Designing an antibody Fv against a Thioclava YdcH family protein

Near the C-terminus of this YdcH family protein from Thioclava, a glutamate sits where a helix gives way to a short strand. It offers a binder both a negative charge and a backbone to pair with. The effects on binding described here, like the structures behind them, are model predictions and should not be taken for experimental findings.

Target sequence: MTEHLHTLSVEFPAYRVQLRELKAADPHAARLMEEYEAINEQVQRAMEGVQPIEALAEVDLRKKRAMLKDQIARALAQEVTAA

Starting Fv: VH: QVQLPESGPRLVKPSETLSLTCSVSGESVSSSKYYWTWIRQHPGKGLEWIGNIKHDGSTNYSPSLKTRLTISIDTSKNQFYLRLNSATAADTAVYYCAREQLYKRKSGTLLAVTDVWGQGTTVTVSS VL: DIVMTQSPLSLPVTPGEPASISCRSSQSIDDSNGNRHVDWYLQKPGQSPQLLIYLLSRRASGVPDRFSGSGSGTYFTLKISRVEAEDVGVYYCMQSNGTSRTFGQGTKVEIK

Folding the sequences together gives this model.
């Protein structure tokens, strides 16, 4: 219930190699992944009561997390292309 | 439309050389987008990779066949070839030629996916 | 050398039900320089093999969305969400690296 909820490896379980390669090779994708991880950490802390936030602010973080996940999914689809 | 018909003798005597030709149409064997590969299937059994050849003529061979195996390419005829020396009954199989489509990671690493197969040709090694 | 071990080797199915085929490798794709990948092939009765899933989870052209591939490390799965009669044949996984390709033994899928 800790650091593993909604991690990129949990959300994209078939893509561990692609996530690693994409993060190393694509600065834009790396920034998206870092943002995702930071947002996810904020959501987890709010859910655990460690750093309480307003209910509407938590909803906004969850929406941002979902948008970042969608952007990362599009980047993964392009990480390997036909030569 | 890419097509990869296999051809060559259907019967080979033990100790002789098994030789096959793959005649490629719809694509150039010299294209840097592809590797060219041989795969076989023994009677009632699964698939066995034999080896491939790259557009630059370099090859990779299955370790179990390497000492008997030559794969070569002729760009003027748009063909690539399998030569397997010292044939035995264990070499009796359906032989496929196939194309490997190259893919590239953003890092530059190449991946090769076997995406197009020939119809296969049966070779029997028997006295 | 890579060894790919498929399970089950024989899979009798009822049309409309799900099916799952697994493949286990002696060498992890996660330990590579990014040059390893797993692909799946279907050989229908009397036909040449055809590419079904490539690069672990991508469907080849014309392959219905009832087919999906997944996995990581040494364990890979092909799933058919709802088997149809046309799905019979022998399924093969294959791991590739920069210099070699290794097929699994095959899984024969047939209507029971």
């Amino acid at each position: 219930m800790t650091e593993h909820l909604h991690t990129l490896s949990v959300e994209f379980p078939a893509y561990r190699v692609q996530l690693r390669e994409l993060k190393a090779a694509d600065p834009h994708a790396a920034r998206l992944m870092e943002e995702y991880e930071a947002i996810n950490e904020q959501v987890q802390r709010a859910m655990e009561g460690v750093q309480p936030i307003e209910a509407l602010a938590e909803v906004d973080l969850r929406k941002k997390r979902a948008m970042l996940k969608d952007q990362i999914a599009r980047a993964l689809a392009q990480e390997v292309t036909a030569a | 439309q890419v097509q990869l018909p296999e051809s060559g003798p259907r019967l080979v005597k033990p100790s002789e050389t098994l030789s096959l030709t793959c005649s490629v149409s719809g694509e150039s064997v010299s294209s840097s987008k592809y590797y060219w590969t041989w795969i076989r299937q023994h009677p009632g059994k699964g698939l066995e990779w034999i080896g491939n050849i790259k557009h630059d003529g370099s090859t990779n061979y299955s370790p179990s066949l390497k000492t008997r195996l030559t794969i070569s390419i002729d760009t003027s005829k748009n063909q690539f070839y399998l030569r397997l020396n010292s044939a035995t009954a264990a070499d009796t199989a359906v032989y496929y030629c196939a194309r490997e489509q190259l893919y590239k990671r953003k890092s530059g690493t190449l991946l090769a996916v076997t995406d197009v197969w020939g119809q296969g040709t049966t070779v029997t090694v028997s006295s | 050398d890579i060894v790919m071990t498929q399970s089950p080797l024989s899979l009798p199915v009822t049309p409309g039900e799900p099916a799952s085929i697994s493949c286990r490798s002696s060498q992890s794709i996660d330990d590579s320089n990014g040059n390893r990948h797993v692909d799946w092939y279907l050989q229908k009765p009397g036909q040449s093999p055809q590419l079904l899933i490539y690069l672990l989870s991508r469907r080849a052209s014309g392959v219905p969305d009832r087919f999906s591939g997944s996995g990581s490390g040494t364990y890979f799965t092909l799933k058919i969400s709802r088997v149809e009669a046309e799905d019979v044949g022998v399924y093969y996984c294959m791991q590739s690296n920069g210099t070699s390709r290794t097929f699994g033994q095959g899984t024969k899928v047939e209507i029971k």

HC and LC mark the binder's heavy and light chains, each numbered sequentially rather than by an antibody scheme. Residues without either label belong to the target.

At the start, CDR-H3 runs along the target's tail, with HC L102, HC K104 and HC K106 making backbone hydrogen bonds to A83, T81 and E79, our glutamate. CDR-L1 meets a second helix at V17 and R20, while CDR-L2 contacts V80. This Fv is the first running best.

Design 1. Think of HC K104E with LC S57P as a predicted upgrade to binding. HC 104, in CDR-H3, keeps its backbone hydrogen bond to T81 despite the reversed charge. In CDR-L2, the serine only grazes Y15, whereas proline packs against A14 and Y15, plausibly because its nonpolar ring suits a methyl group and an aromatic face. Nearby, LC L56 gains a backbone hydrogen bond to Q18 and LC R58 a salt bridge to E79, although HC R105 and HC K106 lose some packing on the tail. The swaps share the credit, and both carry forward.

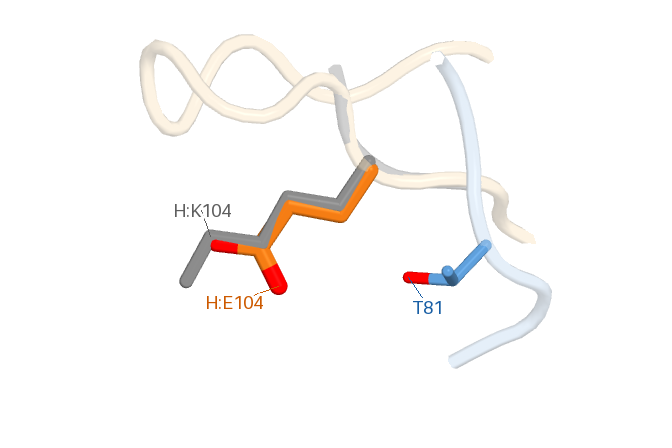
HC K104E beside target T81, with the old side chain in gray, the new one in orange and the target in blue. These views use one predicted model apiece and draw its polar contacts as dashes; the text follows the consensus of the predictions, so the two can differ.

Design 2. Taken alone, the HC L102I/L111M, LC I29N/N33D variant may well bind far less tightly than the running best, according to the model. No reliable placement emerges, so we can reason only from the old contacts. HC L102 pairs with A83, while HC L111 and LC N33 make glancing contacts. LC I29 packs on V17, a greasy partner that probably suits asparagine poorly.

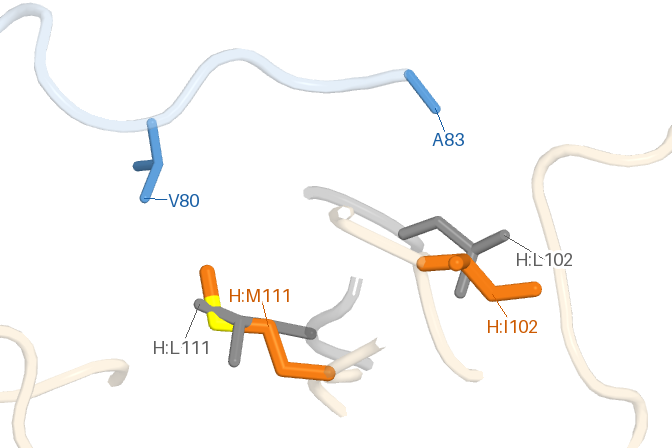
HC L102I/L111M overlaid on the earlier pose, with target V80 and A83.

Design 3. Introduced into this binder, LC L55Y/R58Y is a large predicted setback for binding. Before the swaps, LC L55 brushes Q18 and V80, and LC R58 forms a salt bridge with E79. Tyrosine cannot supply that charge, but with no trustworthy model of the new complex, the cause stays open.

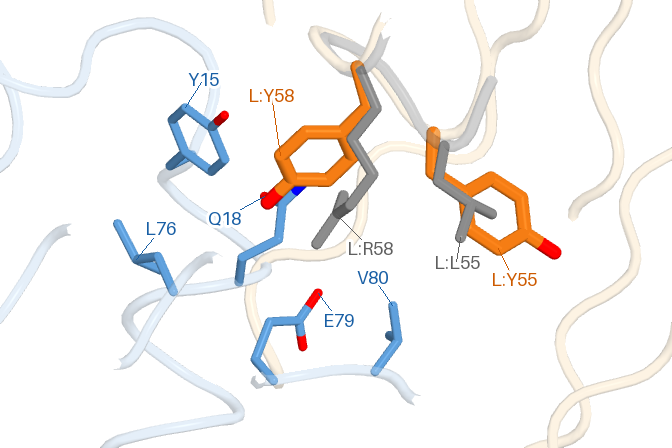
LC L55Y/R58Y overlaid on the earlier pose, with target Y15, Q18, L76, E79 and V80.

Design 4. Think of HC E104K/T109I with LC G34L/P57S as a steep downgrade to predicted binding. It undoes design 1 and adds two swaps. HC 104 still pairs with T81, and HC 109 has no lasting contact in either form. LC L34 packs on V17 and E21, where glycine made little contact, while LC S57 trades proline's packing for a hydrogen bond to Y15. HC R105 and HC K106 regain packing on the tail but lose it on E21 and D26. These mixed changes do not explain so large a drop.

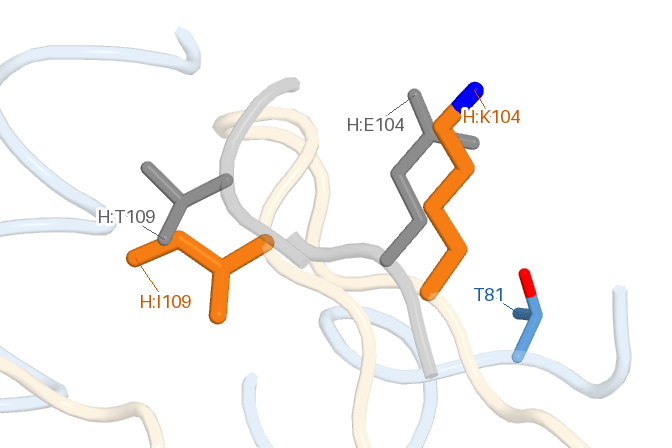
HC E104K/T109I, with target T81.

Design 5. On its own, the HC L102W, LC I29L/D30T variant is expected to bind much more weakly than the running best, and its position on the target is uncertain. LC D30 had a salt bridge to R16 and a backbone hydrogen bond to R20, and threonine lacks the charge for the former. The swaps also reshape the side chain resting on V17 and put a bulky ring near A83. Any of these could matter.

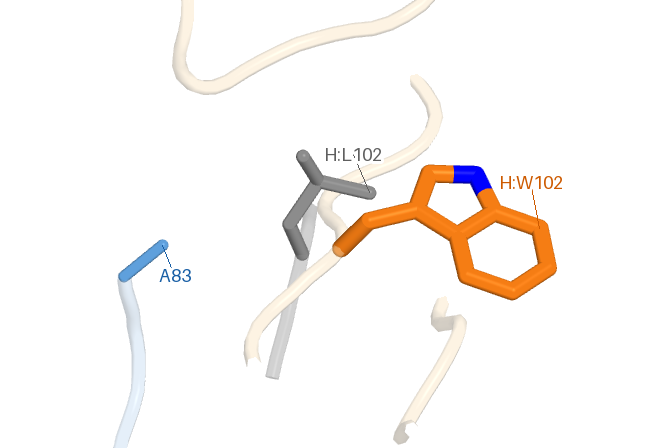
HC L102W overlaid on the earlier pose, with target A83.

Design 6. In this binder, HC Y103L with LC D30E/N33Y is a major setback for modelled binding, leaving no dependable pose. HC Y103 lies across V80, T81 and A82, and leucine may be too small to cover that stretch of strand. In CDR-L1, glutamate keeps the charge facing R16 but lengthens its reach, while tyrosine adds bulk near R20 and E21.

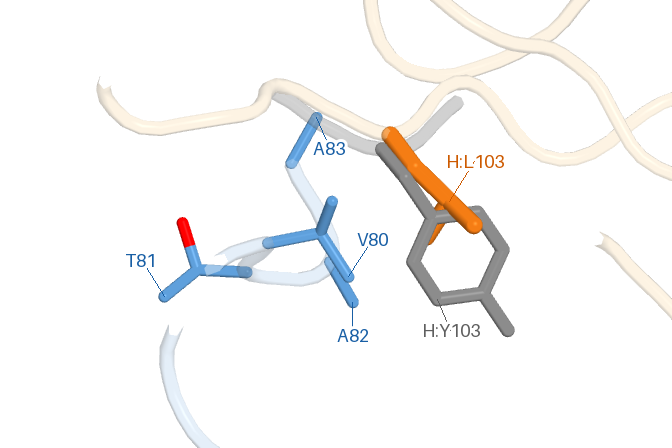
HC Y103L overlaid on the earlier pose, with target V80 through A83.

Design 7. Count HC E104Q with LC I29A/P57M/R58M as a large predicted downgrade. The model cannot place this Fv with confidence. HC 104 binds T81 through its backbone, which glutamine retains. The other swaps look more costly, since they shrink the side chain on V17, remove the ring on A14 and Y15, and take away a charge facing E79.

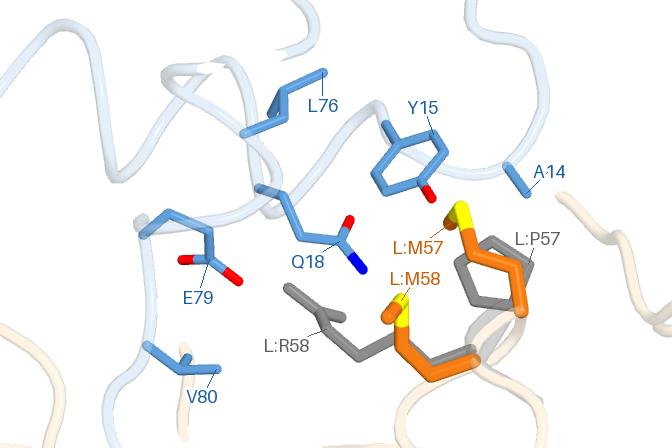
LC P57M/R58M overlaid on the earlier pose, with target A14, Y15, Q18, L76, E79 and V80.

Design 8. Taken alone, the HC R105Y, LC L55P variant may well bind far more loosely than the running best, and the prediction settles on no clear pose. HC R105 packs on E21 and forms a salt bridge with E79, linking two acidic residues in a way tyrosine probably cannot. LC L55 has only light contacts, but proline there could distort CDR-L2.

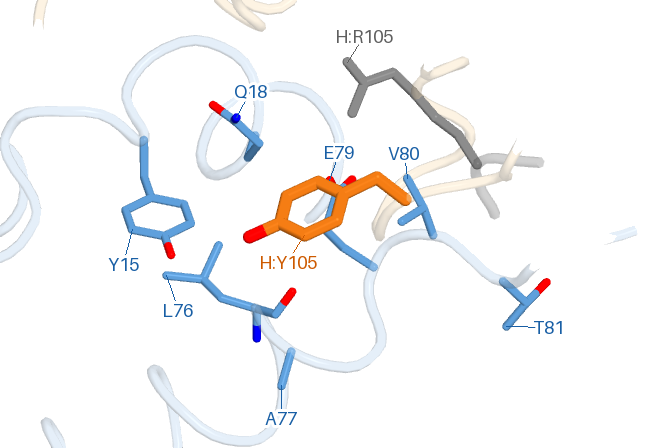
HC R105Y overlaid on the earlier pose, with target residues including Q18, E79 and V80.

Design 9. Introduced together, HC L102I/R105N and LC G34L/L56T are a severe setback for computed binding, with no credible placement. Asparagine has neither the length nor the charge that HC R105 brings to E79. The swaps at HC 102 and LC 56 add branching next to backbone that bonds with A83 and Q18. LC G34L adds bulk near E21, though design 4 retained a pose with it.

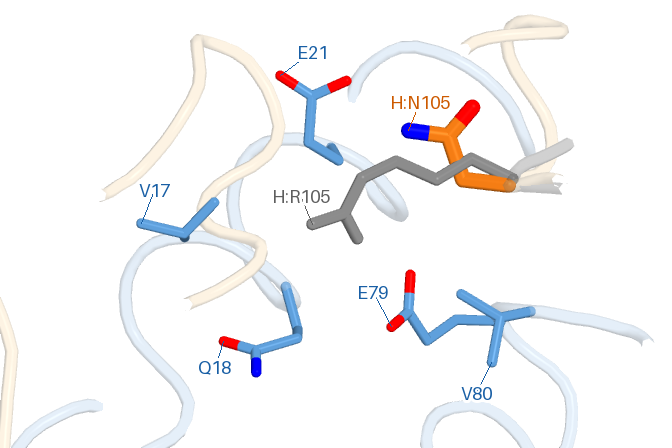
HC R105N overlaid on the earlier pose, with target V17, Q18, E21, E79 and V80.

Design 10. Think of HC L102K/R105E/L111V with LC P57G as a sharp predicted downgrade. No firm pose results. Glutamate at HC 105 would face E21 and E79 with a like charge, and glycine gives up the packing on A14 and Y15. The other swaps alter residues beside A83 and V80. Tyrosine, asparagine and glutamate at HC 105 all accompany large losses, which suggests a need for arginine's charge, though none is tested singly.

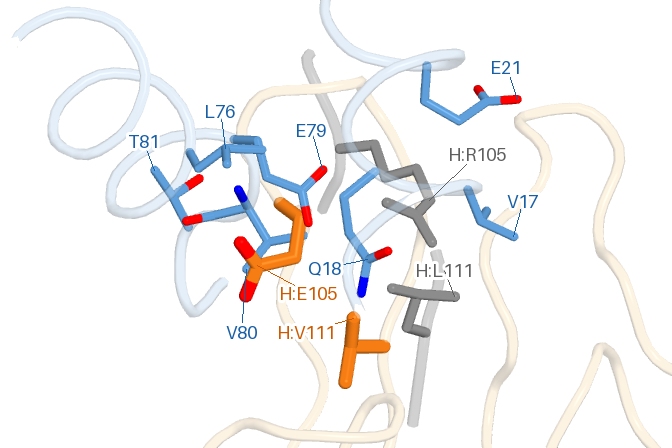
HC R105E/L111V overlaid on the earlier pose, with target residues including E21, E79 and V80.

Design 11. Taken alone, the LC D31E/R58Y/R101Y variant may well bind more tightly than the running best, the model predicts. LC 58 surrenders its salt bridge to E79, but the tyrosine packs on Y15, Q18, A77 and V80 and hydrogen-bonds to the backbone of L76. A ring with a polar tip seems well matched to this meeting of two helices. LC E31 just reaches R20, and LC 101, in CDR-L3, has no stable contact before or after. HC R105 and HC K106 regain packing on E79, while HC K106 loses its salt bridge to D26 and HC Y103 its packing on V80. LC R58Y makes the most visible difference but is not isolated. All three swaps carry forward.

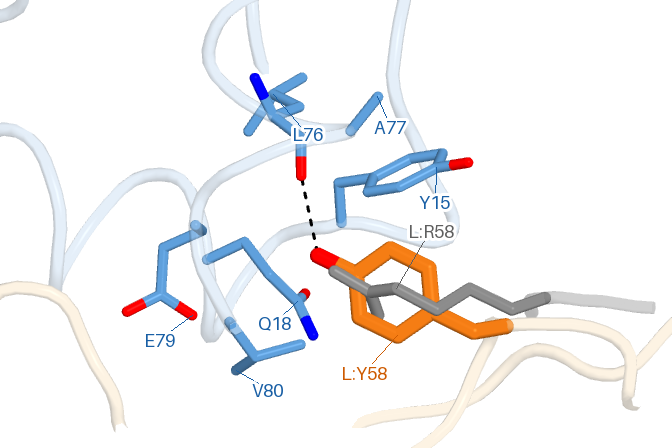
LC R58Y, with target Y15, Q18, L76, A77, E79 and V80.

Design 12. Introduced into this binder, HC K106D with LC S32G/G34P is a large setback for predicted binding, and the pose is unresolved. HC K106 packs on E79 and pairs with its backbone. Aspartate would bring a negative charge close to E79 and D26, probably inviting repulsion. The CDR-L1 residues only skim the helix around R20, but moving glycine and adding proline could reshape their loop.

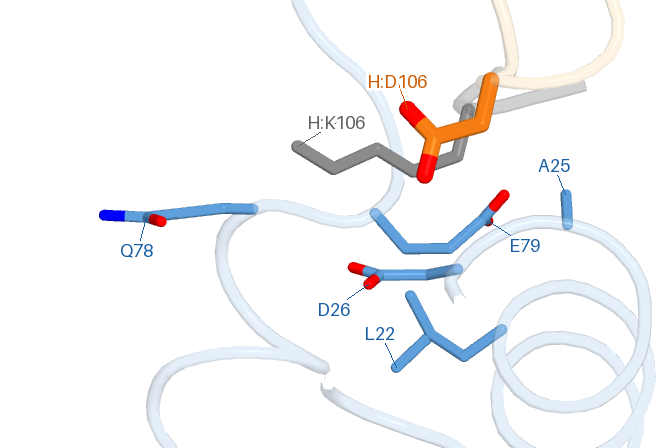
HC K106D overlaid on the earlier pose, with target L22, A25, D26, Q78 and E79.

Design 13. Think of HC Y35N with LC L55Y/L56V/N97D as a predicted upgrade to binding. Leucine at LC 55 packs only on V80, whereas tyrosine covers Q18, E79 and V80 and hydrogen-bonds to E79. LC V56 keeps the backbone bond to Q18, and neither HC 35 nor LC 97 has a steady contact in either form. CDR-H3 gains too: HC Y103 returns to V80, HC R105 adds a salt bridge to E21, and HC K106 packs on L22. All four swaps carry forward. Notice that both tyrosines of design 3 are now present. Their effect seems to depend on the surrounding swaps, in a way the contacts do not explain.

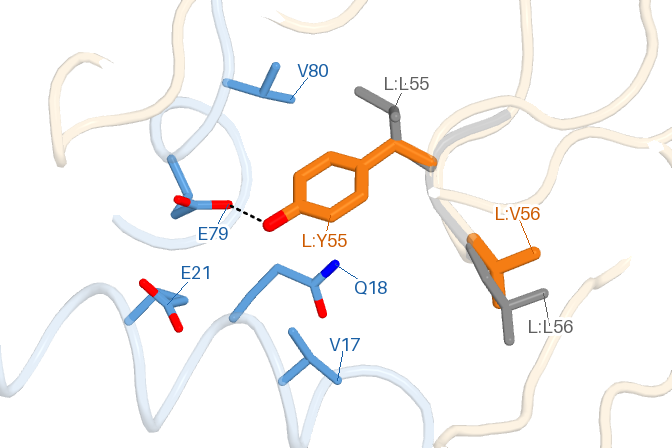
LC L55Y/L56V, with target V17, Q18, E21, E79 and V80.

Design 14. By itself, the LC S32G/P57R variant is predicted to bind much less tightly than the running best, with no convincing pose. LC S32 only brushes R20 and E21, while LC P57 packs on A14 and Y15. Serine, methionine, glycine and now arginine at LC 57 all appear in weaker predictions, consistent with a preference for the compact, rigid ring. LC S32G also appears in design 12, however, and may contribute.

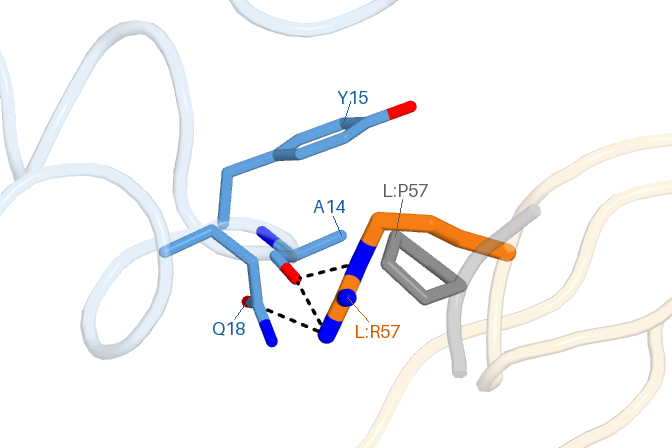
LC P57R, with target A14, Y15 and Q18.

Design 15. Introduced here, HC Y103N with LC Y55H is a heavy setback for modelled binding, and no reliable complex emerges. Asparagine, like leucine earlier, offers less surface to V80, T81 and A82. Histidine keeps a ring at LC 55 but may be too short to preserve both the packing and the hydrogen bond to E79.

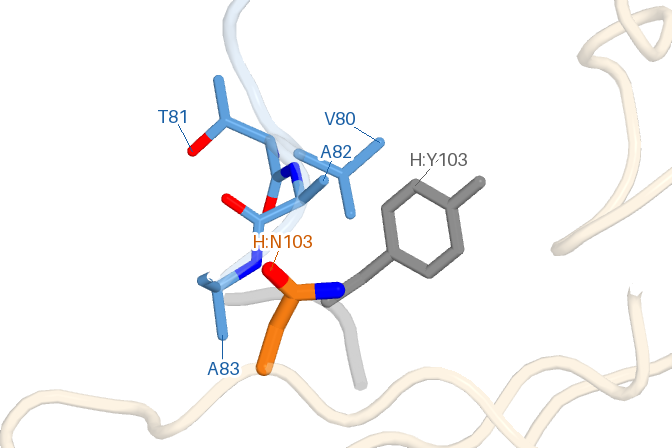
HC Y103N overlaid on the earlier pose, with target V80 through A83.

Design 16. Think of LC Y54E/Y58F as a large predicted downgrade, again without a trustworthy pose. Phenylalanine keeps the ring that packs on Y15, Q18 and V80 but lacks the hydroxyl to bond with the L76 backbone. The framework residue LC Y54 only grazes V80, yet an acid there could disturb the neighboring loop. We therefore cannot blame the hydroxyl alone.

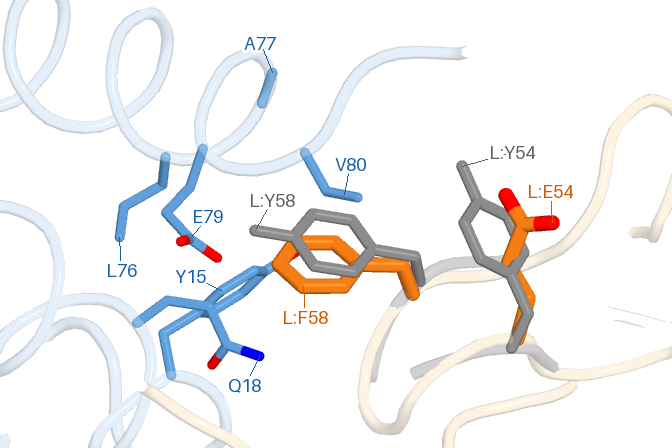
LC Y54E/Y58F overlaid on the earlier pose, with target Y15, Q18, L76, A77, E79 and V80.

The best overall is design 13, which carries HC Y35N/K104E and LC D31E/L55Y/L56V/S57P/R58Y/N97D/R101Y. Its interface is modelled with confidence, and its predicted binding is far better than that of the starting Fv.

Final Fv: VH: QVQLPESGPRLVKPSETLSLTCSVSGESVSSSKYNWTWIRQHPGKGLEWIGNIKHDGSTNYSPSLKTRLTISIDTSKNQFYLRLNSATAADTAVYYCAREQLYERKSGTLLAVTDVWGQGTTVTVSS VL: DIVMTQSPLSLPVTPGEPASISCRSSQSIDESNGNRHVDWYLQKPGQSPQLLIYYVPYRASGVPDRFSGSGSGTYFTLKISRVEAEDVGVYYCMQSDGTSYTFGQGTKVEIK

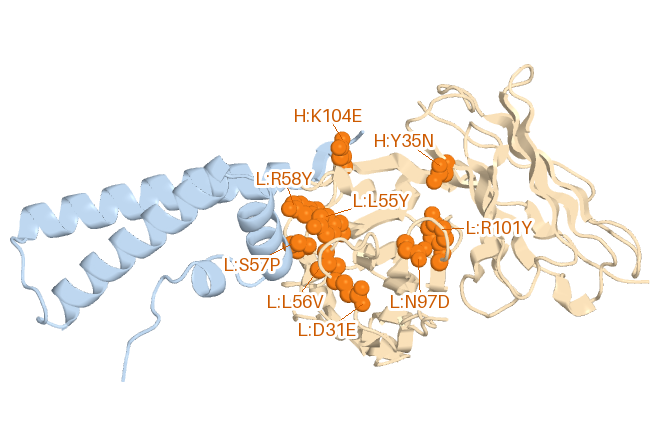
The final complex, with the target in pale blue, the binder in pale orange and side chains that differ from the start as orange spheres.

What does this target want? The predictions favor a CDR-H3 that pairs its backbone with E79, T81 and A83, with a broad aromatic at HC 103 lying over the strand. They favor long, positive side chains at HC 105, bridging E21 and E79, and at HC 106, packing on L22 and E79.

In the light chain, they favor proline at LC 57 against A14 and Y15, backbone hydrogen bonds from LC 30 to R20 and LC 56 to Q18, and tyrosines at LC 55 and LC 58. Each tyrosine combines packing on Q18 and V80 with a hydrogen bond, to E79 and the L76 backbone respectively, although the pair is favored only alongside other swaps.

Since every design changes several residues, the cautions are inferences. The predictions argue against acids at HC 105 or HC 106, smaller side chains at HC 103, replacing the proline at LC 57, and trimming either CDR-L2 tyrosine.